Interviewer: A tryptophan stands out on one strand of our target, a YbjN domain-containing protein from Myxococcia, at a site that also includes a helix and several loops.

The target sequence is: MSEVAPGTWVLHDSSWGGAQIVVQHTDPLVVFRCKLFDLPDLEASNEAALFRKMLQLNGSDMVQGAYALEDSAVVVVEVLQSENLDENEFLAAVDSLTLAIVEHHDVLSELLS

The starting design, a 90-residue minibinder, is: QSSFEELLLFIIFLRLLFPGGEKGYDELYLSFPNKDGKTYTEIDIKTEGDKIQLRVTTRDENGNVIKEEEKEFSSLEELKEFMEEFIKNQ

How do they meet?

Designer: Every structure and outcome here is computed, so what I say about binding is prediction, never measurement. That tryptophan is target W9, and binder E6, F10 and F32 gather against it. The binder's first helix also covers target F90, L91 and V94, while its first strand pairs with the target's backbone at V10 and H12.

Interviewer: Each step mutates the current lead, the best binder so far. What does E27M do in the first strand?

Designer: Predicted binding is about the same, so the starting design stays. The glutamate only grazes target D13 and S14, whereas methionine rests on target H12. The binder shifts, gaining helix contacts but losing its backbone hydrogen bonds to target V10 and H12, and these changes may cancel.

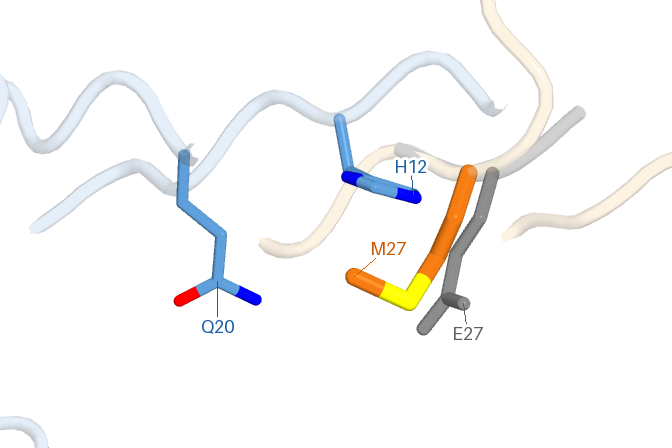
E27M near target H12 and Q20, with the old binder overlaid on the new pose, the old side chain in gray, the new in orange and target residues in blue. In every panel, a dashed line is a polar contact in that particular model; the text counts only contacts that most of the models share.

Interviewer: And Y25G, in the loop before that strand?

Designer: It is predicted to bind more tightly and becomes the current lead. Tyrosine's packing against target D13 gives way to a backbone hydrogen bond, and binder D26 and E27 gain backbone bonds to target S14. Glycine's flexibility probably lets the loop line up with the target's.

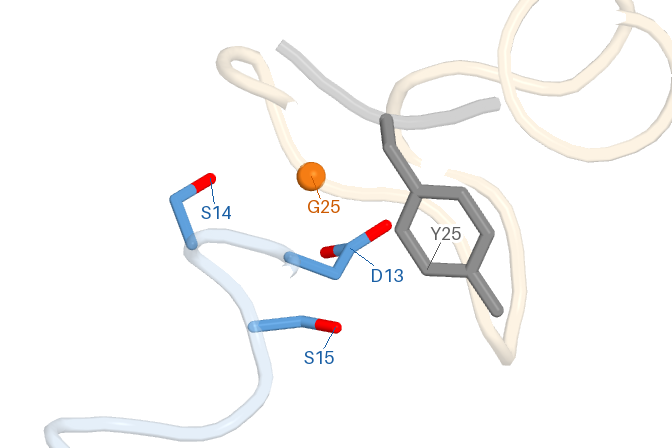
Y25G beside target D13, S14 and S15.

Interviewer: What about E5M and L7Y in the first helix, with S31A in the first strand?

Designer: The modelled interface improves, and all three carry forward. Methionine keeps position 5 against target W9, plausibly suiting the ring better than a charged glutamate. Leucine 7 lies across target L85, D86, E87 and F90, yet its replacement only brushes E87. Alanine 31 retains the backbone bond to target V10. These contacts don't clearly explain the gain, and no mutation can take sole credit.

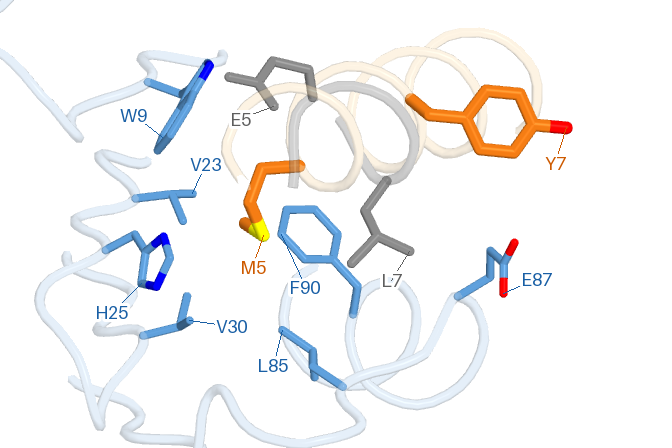
L7Y and E5M with target W9, H25, E87 and F90.

Interviewer: How does K23R fare, at the end of the first helix?

Designer: Expected binding is essentially unchanged, and the lysine stays. Either positive side chain merely skims target S15.

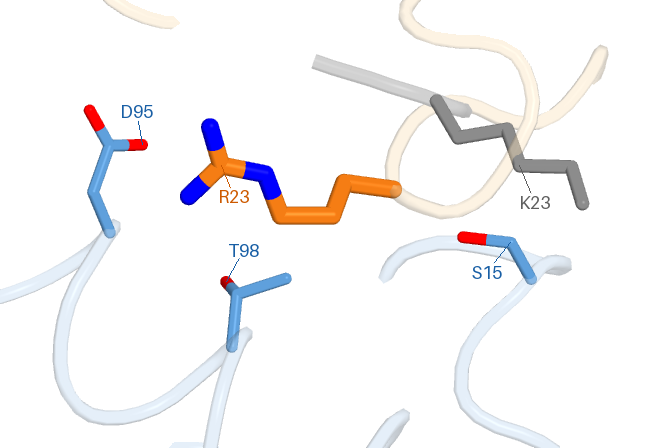
K23R with target S15, D95 and T98.

Interviewer: Suppose the helix takes L8A and I11E, and the strand F32N?

Designer: That design is predicted to bind far more weakly and is dropped. In the current lead, these residues cover target F90, L91 and W9, respectively. The variant cannot be placed reliably, so its contacts are unknown. Smaller or polar side chains probably remove too much hydrophobic packing.

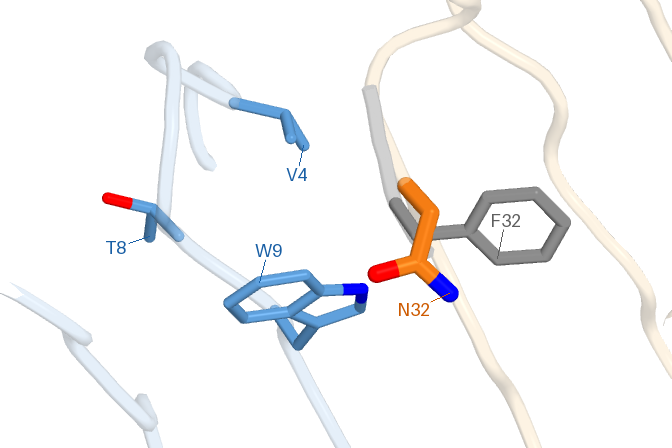
F32N near target V4, T8 and W9, with the variant overlaid on the earlier pose.

Interviewer: What happens with L8M, plus L28T and A31Y in the strand?

Designer: The modelled interface deteriorates, so the current lead stands. Methionine reaches target E87 and L91 as well as F90, but position 28 loses its contact with target D13, and position 31 its backbone bond to target V10. The binder moves, and backbone bonds to target D13 and S14 disappear too. Extra helix packing apparently cannot make up for disrupted pairing.

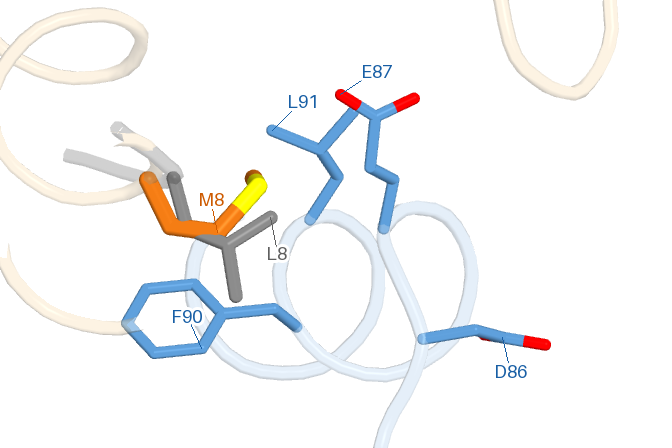
L8M beside target D86, E87, F90 and L91.

Interviewer: And E6N, I12A and P19R, all in the first helix?

Designer: Together they are predicted to make binding far tighter, giving a new current lead. Positions 6 and 19 have no steady target partner beforehand; now asparagine hydrogen-bonds to target W9, and arginine forms a salt bridge with target D95. Isoleucine 12 only grazes target L11, while alanine sits on target F90. Binder M5 also gains target H25 and V30, and binder Y7 hydrogen-bonds to target E87. A smaller side chain may let the helix settle, and removing proline may regularize it, but this step cannot separate those effects.

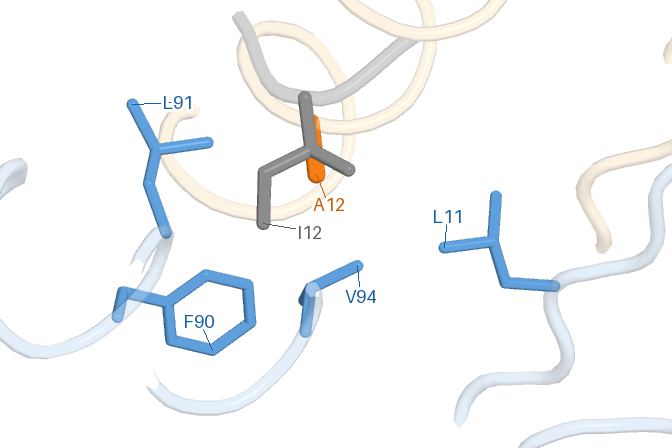
I12A among target L11, F90, L91 and V94.

Interviewer: What does L9Y do alone, in the same helix?

Designer: The modelled interface deteriorates sharply, and leucine is retained. Tyrosine keeps leucine's contacts with target W9 and F90 and adds V23, but binder M5 loses target W9. Perhaps the ring crowds its neighbours or buries its hydroxyl unfavorably. Touching more residues need not mean fitting better.

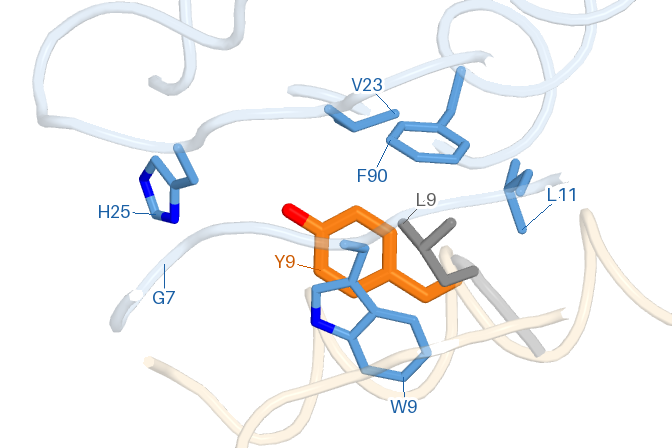
L9Y among target W9, L11, V23 and F90.

Interviewer: How about F13L and L16G in the helix, with G25P?

Designer: Predicted binding is much weaker, so none is kept. Position 13 loses target L11, and position 16 exchanges packing against target L11 and W16 for a faint touch on L91. Proline, which is rigid and lacks a backbone NH, loses glycine's bond to target D13. Both the lost packing and the altered loop could contribute.

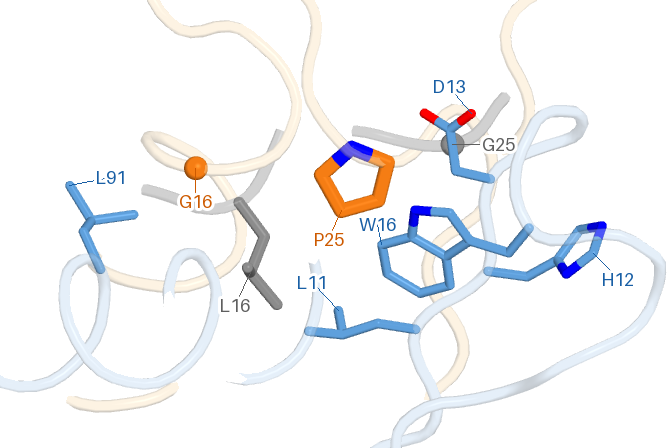
G25P and L16G near target L11, D13, W16 and L91, with the old binder overlaid on the new pose.

Interviewer: Take L9A, with D26N in the loop and Y40F in the second strand.

Designer: The modelled interface is neither better nor worse overall, and the current lead remains. Alanine keeps target W9 but lets go of F90. Asparagine preserves the hydrogen bonds to target S14, and phenylalanine still meets target V4. In this company, position 9 seems to tolerate shrinking, and neither the aspartate's charge nor the tyrosine's hydroxyl looks essential.

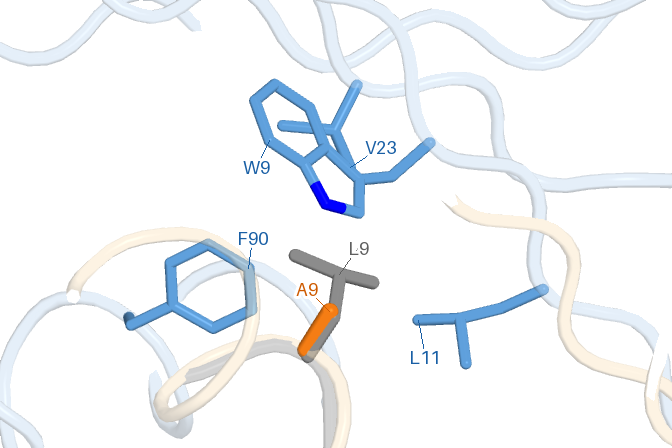
L9A with target W9, L11, V23 and F90.

Interviewer: What comes of S2W at the helix's start, G25Y in the loop and P33L in the first strand?

Designer: This variant is predicted to bind far more weakly and is set aside. Tryptophan makes fuller contact with target W9 than serine does, but leucine keeps only target P6 of proline's partners, losing V4 and W9. Tyrosine lies against target D13, W16 and T98 and hydrogen-bonds to T98, yet gives up the backbone bond to D13. That fits the earlier preference for glycine, without isolating the cause.

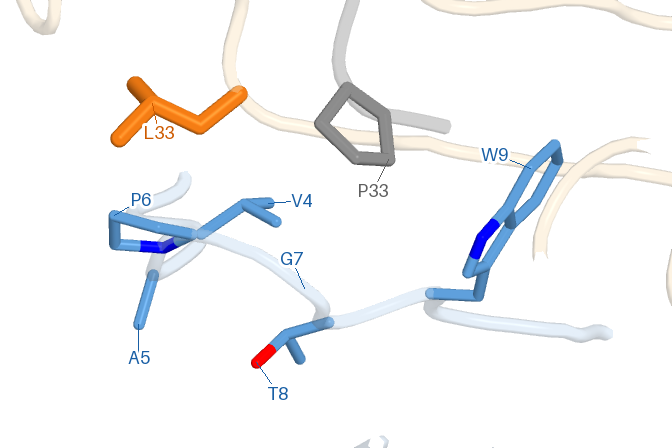
P33L beside target V4, P6 and W9.

Interviewer: And A12V and F13Y in the helix, with L30A in the strand?

Designer: There is a large deterioration in the modelled interface, so these are discarded. Valine touches target L91 and V94 in addition to F90, tyrosine stays on target L11, and position 30 remains marginal. Binder Y7 loses its hydrogen bond to target E87. Added bulk may unseat the helix, or trimming leucine may loosen the binder's fold.

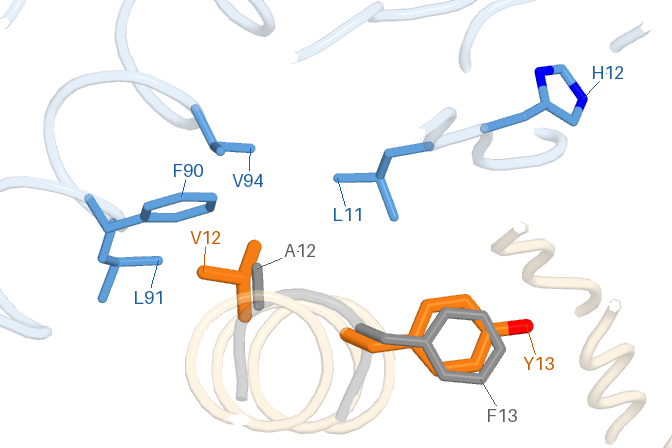
A12V and F13Y near target L11, F90, L91 and V94.

Interviewer: What about L16I and L28E, with G37Y in a loop?

Designer: The design is predicted to bind more weakly and is not adopted. Position 16 keeps target W16 but trades L11 for D13. Leucine 28 only skims target H12 and D13, whereas glutamate presses a negative charge against that aspartate, a likely repulsion. Position 37 hardly reaches target P6 either way.

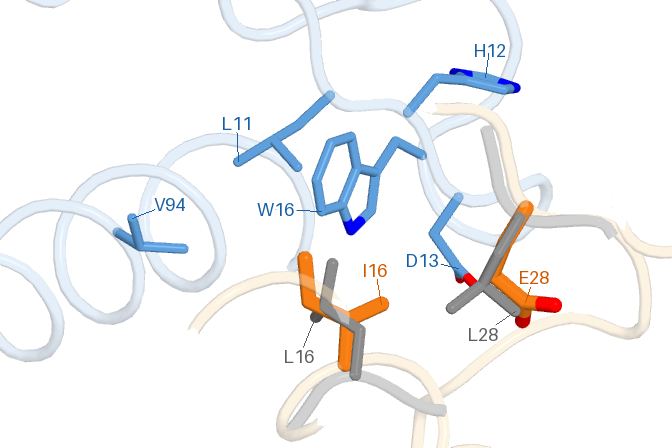
L16I and L28E with target L11, H12, D13 and W16.

Interviewer: How does L14A turn out, in the first helix?

Designer: Predicted binding weakens greatly, so leucine stays. Neither side chain has a steady target contact, although binder P33 loses target V4 and P6. Local contacts don't explain this; the leucine may support the binder's own fold.

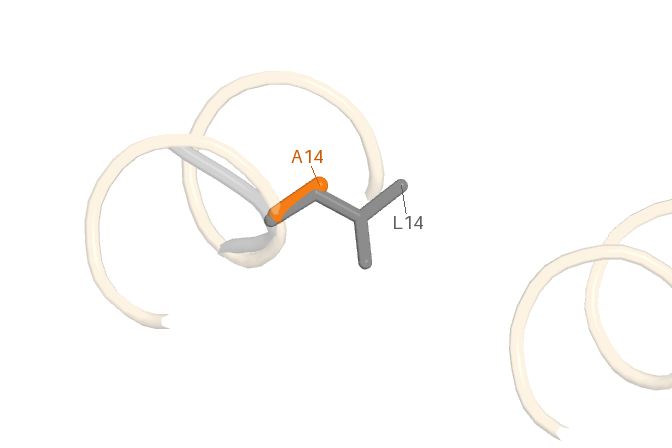
L14A, with no target residue near enough to be drawn.

Interviewer: And R15K in the helix, Y40V in the second strand and E61Q in a loop?

Designer: The modelled interface deteriorates, leaving the current lead in place. Lysine keeps arginine's contact with target L91 and its salt bridge to D95, valine still meets target V4, and position 61 has no steady partner in either form. Binder P33 again loses target V4 and P6. The smaller valine might support that corner less well, but the cause is unresolved.

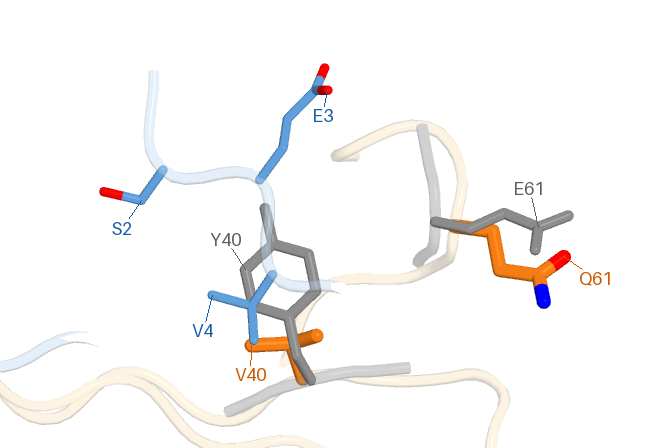
Y40V and E61Q with target S2, E3 and V4.

Interviewer: What if E61Q comes with N6V and F32W?

Designer: That combination is predicted to bind much more weakly and is rejected. Valine cannot make asparagine's hydrogen bond and scarcely reaches target W9. Tryptophan 32 lies against that same residue, as phenylalanine does, while position 61 still has no steady contact. The lost bond or the larger ring could be responsible.

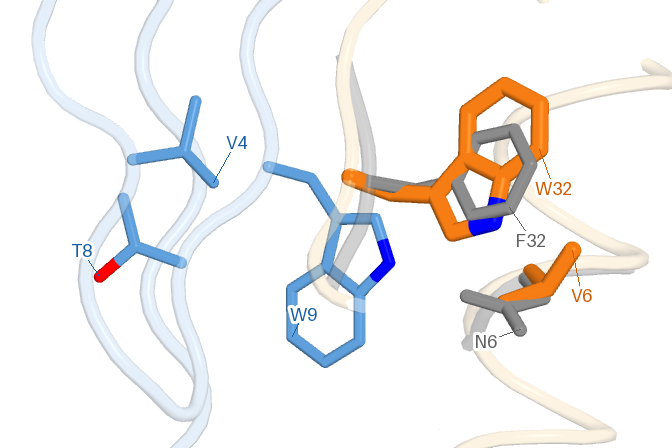
F32W and N6V near target V4, T8 and W9.

Interviewer: Which design is best overall?

Designer: The one carrying E5M, E6N, L7Y, I12A, P19R, Y25G and S31A. It is predicted to bind far more tightly than the start, with a confidently modelled interface.

Its sequence is: QSSFMNYLLFIAFLRLLFRGGEKGGDELYLAFPNKDGKTYTEIDIKTEGDKIQLRVTTRDENGNVIKEEEKEFSSLEELKEFMEEFIKNQ

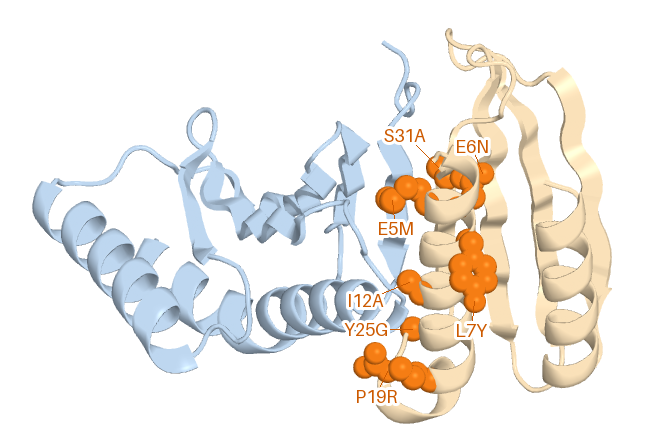
The whole final complex, with the target in pale blue, the binder in pale orange and side chains that differ from the start as orange spheres.

Interviewer: So what does this target want from a binder?

Designer: The predictions favor a helix whose hydrophobic side chains fit closely over target W9, L11, W16, F90 and L91. Here that means binder M5, L8, L9, I11, F13 and L16, with a small A12. Polar partners surround them: binder N6 for target W9, Y7 for target E87, and positive R15 and R19 for target D95. Most of these were changed only in groups, so their individual roles are tentative.

They also favor backbone pairing along target V10, H12, D13 and S14, using binder residues 25 to 31, with glycine at 25. Beyond that, binder F32, P33 and an aromatic residue at 40 cover target W9, P6 and V4.

The predictions argue against tyrosine at binder position 9 and against trimming binder L14, even though it makes no steady target contact. Less certainly, they disfavor extra bulk at binder position 12, stripping the hydrophobic face, or placing a negative side chain against target D13.